# Side-chain changes in a minibinder against a Treponema XRE-family regulator

The binder covered a mostly helical surface on the XRE-family helix-turn-helix domain of a DNA-binding transcriptional regulator from Treponema. On one side, exposed polar groups surrounded leucine side chains. On the other, a histidine and a phenylalanine ended a helix that led into an asparagine-bearing loop. All structures and outcomes here were computed, and no affinity was measured.

Target sequence: MKQTFDSKHFLNPVILPSETANNISNYIKASNLKIKDLQNLFGFEQPQAIYNWRSGKDLPSIDNLVKLAHFLNTTVDTLIAVDLRENEAVYDVPDEFQIR

Starting 64-residue binder: PSPEEVREAERGLREIERLGFNTRLTRLIVEAARGSSEEFARALMIVRTLLRAQREKAAEAAAQ

This is the structural model for those sequences.
Amino acid sequence: MKQTFDSKHFLNPVILPSETANNISNYIKASNLKIKDLQNLFGFEQPQAIYNWRSGKDLPSIDNLVKLAHFLNTTVDTLIAVDLRENEAVYDVPDEFQIR
Amino acid sequence: PSPEEVREAERGLREIERLGFNTRLTRLIVEAARGSSEEFARALMIVRTLLRAQREKAAEAAAQ
């Protein structure tokens, strides 16, 4: 039996930077970790990266997201806000229909 | 790291787990740091910080 994939089963997730920054800020507040604690946990000499994550200027790297989620006792999936968009392409469609 | 630091890290990890916090990544960090006093001091600081934060969160919840 062949399984057919359609656009309802293949969504194109897009990260929402401002909403992700809001989630990060909210989970930091709920954790009772101070910015200095996070600075020390990450081994940063300056807190600027953490401020940039909270403002939405920067997304954390994948490694730092994993650490941040762990320190905040949550998951990467919880911290990252995504917008799910329908993909124009399906798996059995030729390459010219794939979205990059 | 001193034997006392190693024992403190293990006790702290057990307490964090007992409080319901996931420690899997922190245990990997502690184990990887066993060969370096500098790295182990950072690993122990992670354990101490997480334990304090968990206790403060529990205290705030009880006060509300």

Binder helix 3 ran along target N32, L33, D37, N40 and L41, while helix 2 and the loop before it met target H70 and N73. Each mutant was built from and compared with the template, meaning the best design up to that point. All mutations were in the binder.

## Helix 3 and the loop before helix 2

The L50K, A53V, Q54S mutant ranked lower than the starting design. In helix 3, A53 had rested against target L33, while L50 and Q54 had only grazed target F71 and N73. The mutant could not be docked reliably, so its contacts were unknown. A charge near an aromatic ring or a branched side chain in alanine's place may have fitted poorly.

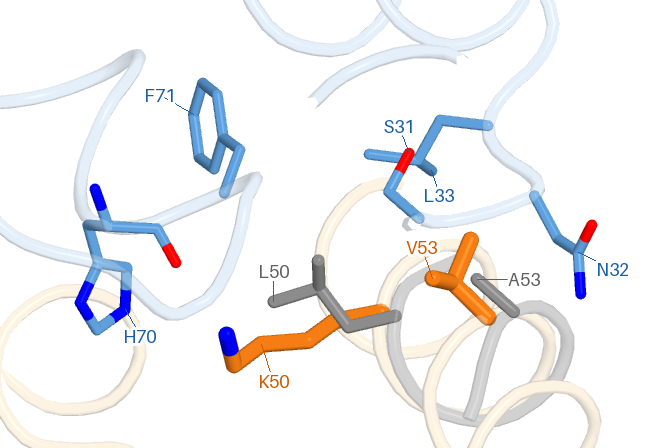
A53V and L50K, overlaid on the template's pose near target N32, L33, H70 and F71, with old side chains gray, new ones orange and target residues blue. Throughout, dashed lines are the polar contacts of just the one model drawn; some don't hold up in repeat predictions, and the text doesn't count them.

R24N with L50G was predicted to be harmful. R24 in helix 2 had made marginal contact with target H70, as L50 had with target F71, and the mutant's placement was uncertain. Glycine removes a nonpolar side chain and tends to destabilize helices, so the cost may have arisen partly within the binder.

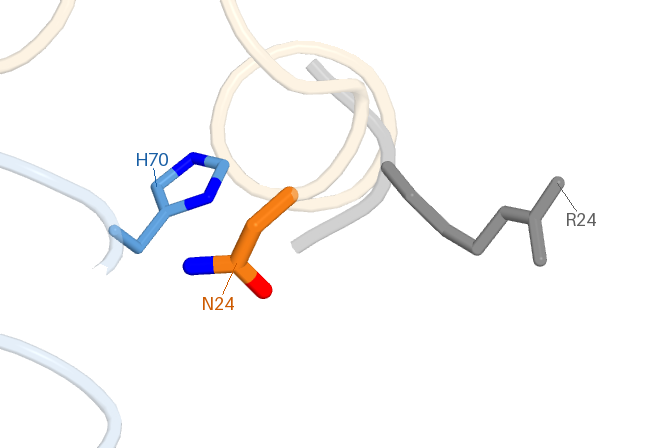
R24N, overlaid on the template's pose beside target H70.

The combination F21D, N22S, R24A was disfavored by the calculation. Loop residue F21 had leaned on target N73, whereas N22 and R24 had only brushed this end of the site. No dependable complex emerged. Exchanging a broad ring for a short, charged side chain might have removed useful contact, although its effect was not isolated.

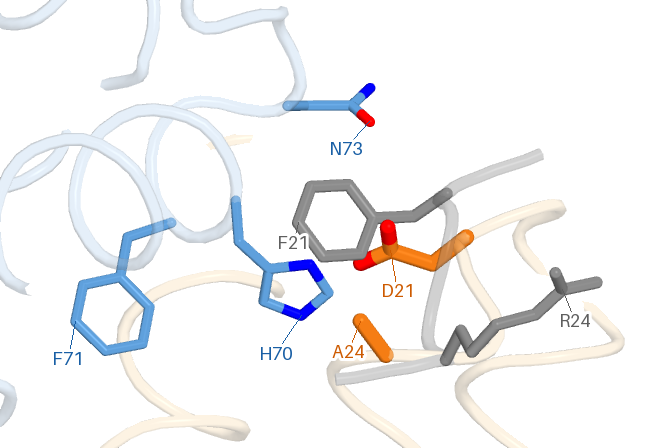
F21D and R24A, overlaid on the template's pose near target H70, F71 and N73.

F21L, R24E and E56T together were predicted to bind worse. They altered both ends of the interface: F21 had met target N73, R24 had skimmed target H70, and E56 in helix 3 had lain along target N32. Without a trustworthy model, the smaller side chains could not be distinguished from the charge reversal as causes.

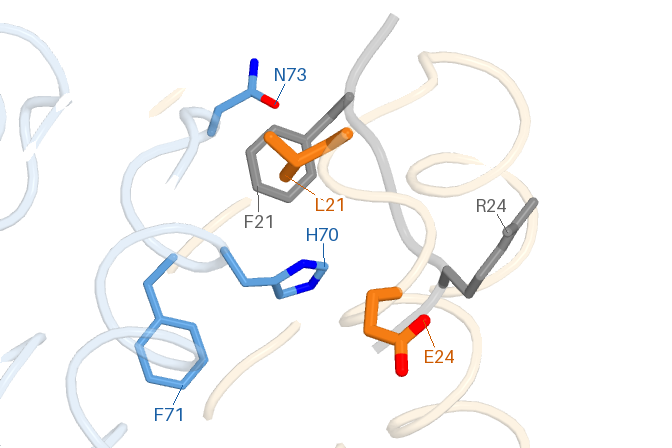
F21L and R24E, overlaid on the template's pose near target H70, F71 and N73.

## The surface around target D37 and L41

R52F alone was inferior by the score. From helix 3, the arginine had formed a salt bridge with target D37 and a hydrogen bond to the backbone of target N32, although it also lay near the like charge of target K34. A phenylalanine side chain can make neither bond, which probably explained why the mutant found no well-defined position.

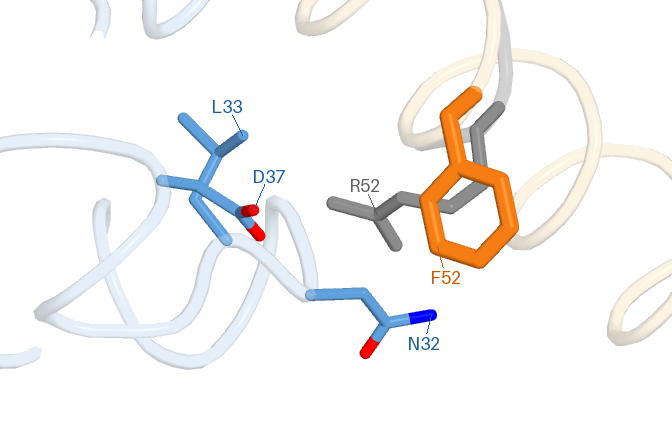
R52F beside target N32, L33 and D37.

T49I was predicted to bind far better and became the template. Isoleucine lay against target D37 and L41, just as threonine had in this helix 3 position. Binder L50 now also met target L41, and R52 was no longer close to target K34. Isoleucine keeps threonine's branching but replaces its hydroxyl with an ethyl group, which plausibly made a better nonpolar partner for the target leucine.

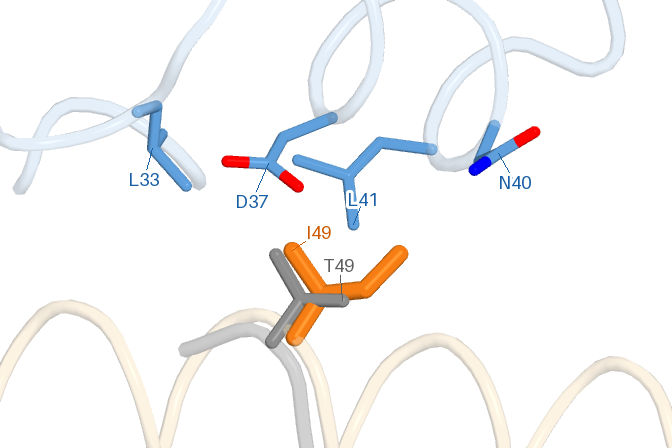
T49I among target L33, D37, N40 and L41.

The F21Y, R52A, A53L mutant ranked far below this new template. F21 had contacted target N73, R52 had paired with target D37, and A53 had sat against target N32 and L33. The new arrangement could not be modelled with confidence. Losing the salt bridge was a likely contributor, given R52F, but the tyrosine and the bulkier leucine could also have mattered.

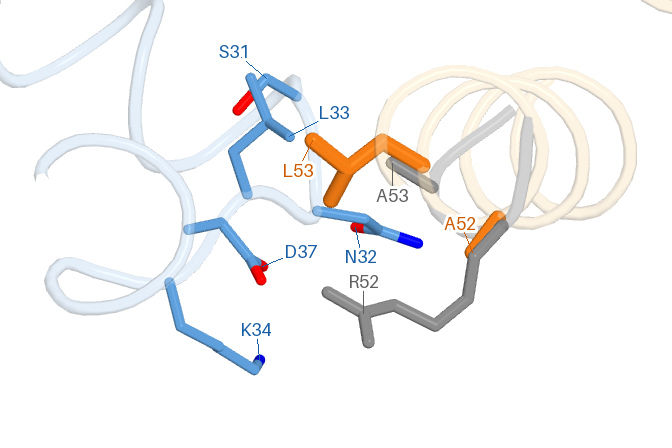
A53L and R52A, overlaid on the template's pose near target N32, L33, K34 and D37.

## The periphery and the edge at target N32

E4D with L28Q was favored by the calculation and was carried forward alongside T49I. Neither position, in helices 1 and 2 respectively, touched the target consistently before or after. Elsewhere, G20 gained a backbone hydrogen bond to target N73, and F21 extended its contact to target H70 and F71. Binder L25 left target K67, and K57 lost a hydrogen bond to the backbone of target A30. The benefit appeared indirect, perhaps through a shift in how the loop sat, and could not be assigned to either mutation.

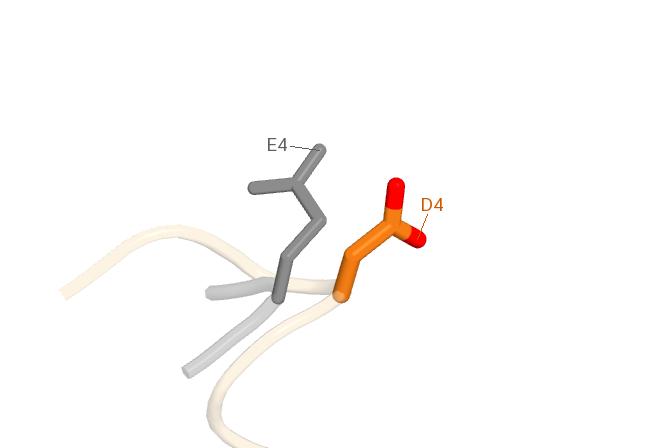
E4D, with no target residue close enough to be drawn.

E39H with Q54M proved far inferior by the score. These helix 3 positions also lacked persistent target contacts in both template and mutant. However, binder K57 no longer rested against target A30, S31 and N32. That end of the helix may have been displaced, but the contacts did not reveal why.

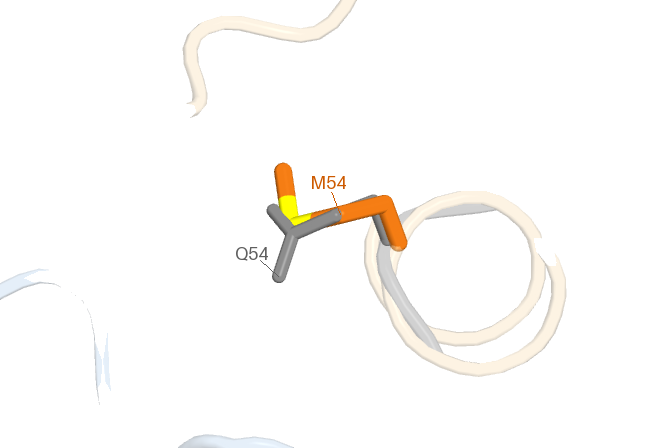
Q54M, with no target residue near enough to be shown.

On its own, E56I was predicted to be very harmful. Isoleucine still touched target N32, as glutamate had, but neighboring K57 again lost target A30, S31 and N32. A branched, nonpolar side chain apparently suited this polar edge less well than a long, flexible, charged one.

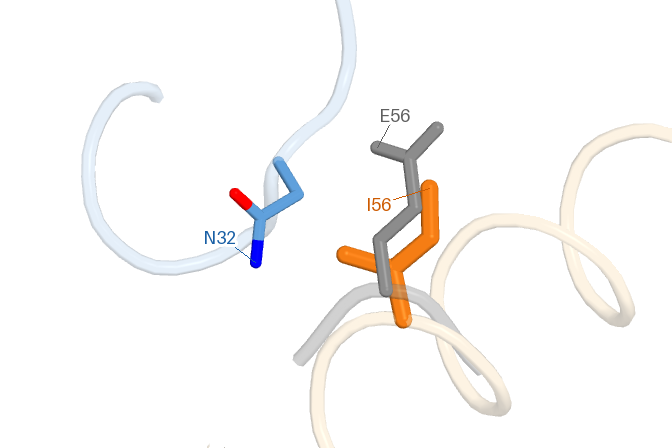
E56I next to target N32.

## The region from target L41 to N73

The F21I, N22H, R42Y mutant was strongly disfavored by the calculation. I21 kept target N73 but lost the contacts F21 had made with target H70 and F71. H22 retained the backbone hydrogen bond to target N73, and Y42 in helix 3 bonded to the backbone of target L41, where R42 had had no stable partner.

Elsewhere, L25 regained target K67, and K57 traded its close fit against target A30 for a hydrogen bond to that residue's backbone. G20 lost its bond to target N73, and E56 left target N32. The new bonds evidently did not offset these losses.

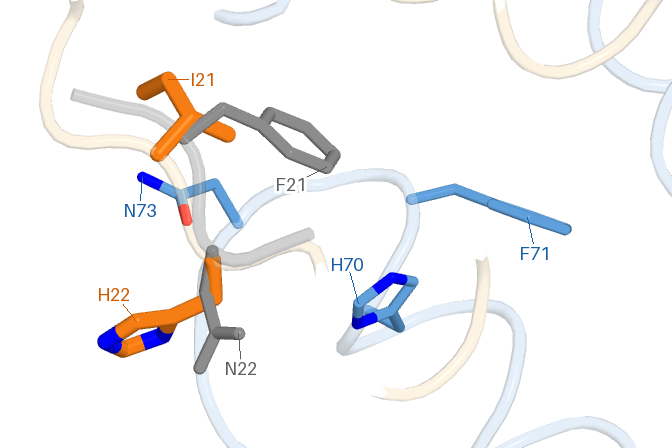
F21I and N22H near target H70, F71 and N73.

R42P, I46E and R52W in combination were predicted to bind much worse. R42 had had no regular partner, but I46 had covered target L41, and R52 had bonded to target D37 and the backbone of N32. No credible binding position remained. Each mutation offered a possible reason: proline disrupts helices, glutamate is a poor neighbor for leucine, and tryptophan cannot form a salt bridge.

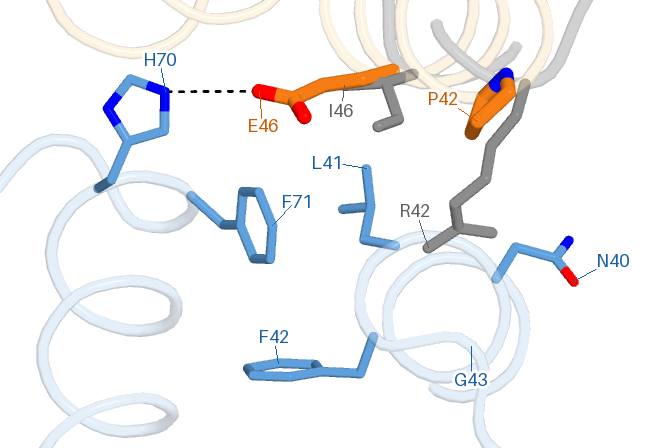
I46E and R42P near target N40, L41, F42 and F71.

R24F with E56D ranked much lower. The local contacts changed little, with F24 still just reaching target H70 and the shorter D56 still against target N32. In the loop, however, G20 lost its bond to target N73, and F21 withdrew from target H70 and F71. Keeping the negative charge at position 56 did not suffice in this pair, though either mutation could have shifted the loop.

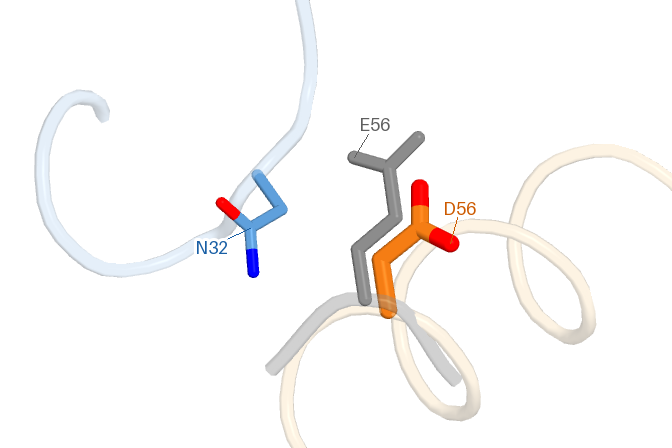
E56D next to target N32.

The F21Q, I29M, E38R mutant was superior by the score, and all three mutations entered the template. Where F21 had pressed against target H70 and F71, Q21 formed hydrogen bonds to their backbones while staying in contact with target N73. M29 in helix 2 lightly touched target F71, which I29 had not consistently reached, and position 38 in helix 3 still had no lasting partner.

Carbonyls at the end of a helix often lack hydrogen-bond partners, and a glutamine amide can supply them. This made Q21 the most plausible source of the gain, although it was never tested alone.

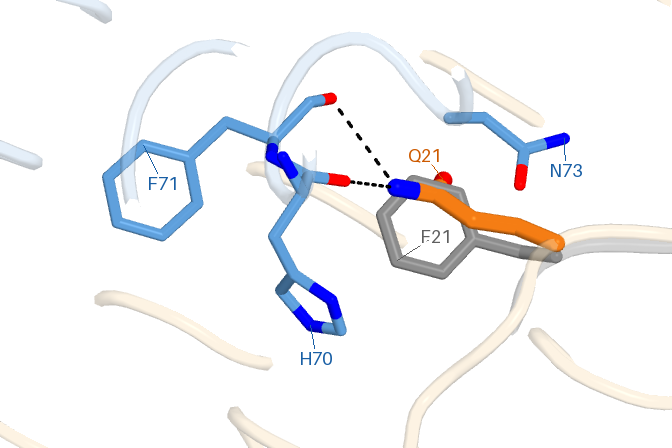
F21Q beside target H70, F71 and N73.

## The two flanks of the interface

The single mutation G20L was predicted to be highly harmful. G20 had bonded to target N73 through its backbone, and the mutant could not be placed reliably. Leucine has the same backbone groups but cannot easily adopt some conformations open to glycine, so it may have distorted the loop that also carried Q21.

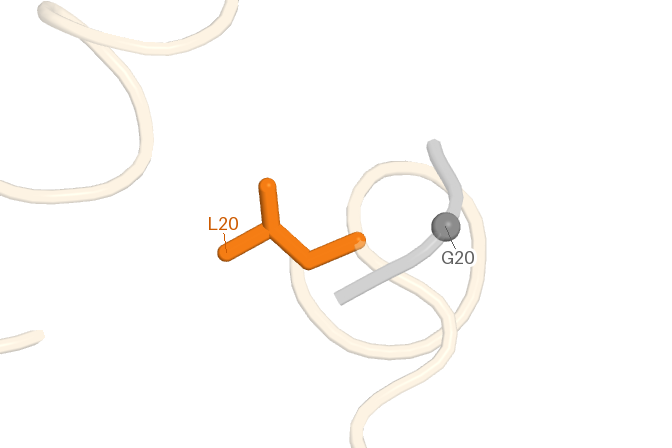
G20L, with no target residue within drawing distance.

T23D with K57L fell far below the template in rank. Loop residue T23 had made only glancing contact with target H70, while K57 had lain across target S31 and N32. The modelled complex was too uncertain to interpret. Leucine may have matched that polar edge poorly, but the new charge in the loop could also have been responsible.

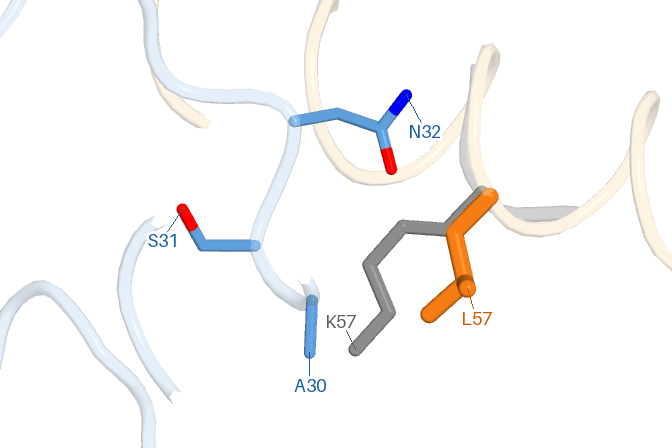
K57L, overlaid on the template's pose near target A30, S31 and N32.

A41K, A53I and K57Q together were heavily disfavored by the calculation. Binder position 41 in helix 3 remained without a consistent partner, and I53 touched target N32 and L33 as alanine had. Q57 replaced lysine's contact along target S31 and N32 with a hydrogen bond to the backbone of S31, and binder R42 gained one to the backbone of target F42. Crowding at position 53 or the shorter reach at 57 may have outweighed these bonds, but the contacts did not settle the cause.

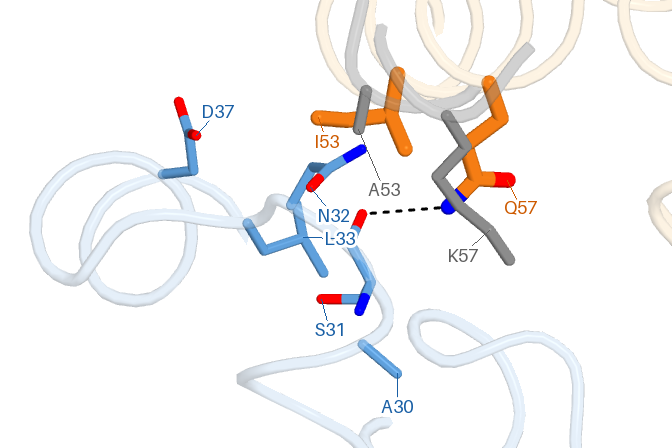
A53I and K57Q near target S31, N32, L33 and D37.

## The complete interface

The best design carried E4D, F21Q, L28Q, I29M, E38R and T49I. It ranked far above the starting design, and its interface was predicted with confidence.

Final sequence: PSPDEVREAERGLREIERLGQNTRLTRQMVEAARGSSREFARALMIVRILLRAQREKAAEAAAQ

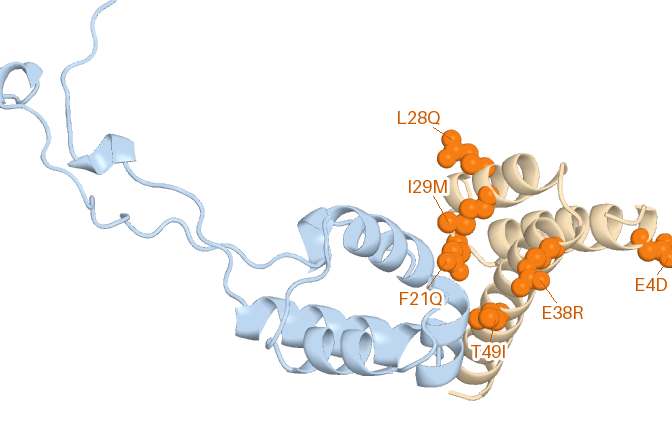
The final complex, with the target pale blue, the binder pale orange and side chains that differ from the start as orange spheres.

The predictions favored nonpolar side chains over target L41, supplied by binder I46, I49 and L50, with M45 alongside at target N40. Isoleucine at position 49 had the clearest support, since it brought a large gain alone. Next to this patch, they favored arginine at position 52 to pair with target D37. Every mutant with an aromatic residue or alanine there ranked lower.

Along target S31, N32 and L33, the predictions favored a small A53 followed by long, charged side chains: E56 and K57 lying against the surface, and E60 hydrogen-bonding to target N32. Isoleucine at position 56 was disfavored by itself, whereas the evidence against larger residues at 53 and replacements at 57 came only from combined mutations.

At target H70, F71 and N73, the favored arrangement was a loop rich in hydrogen bonds. G20 and N22 bound target N73 through their backbones, and Q21 bound the backbones of target H70 and F71. From helix 2, L25 rested on target H70 and T26 hydrogen-bonded to it. Overall, the predictions favored adding nonpolar contact at the target leucine while avoiding loss of the loop glycine, loss of the salt bridge, or branched nonpolar groups along the polar edge.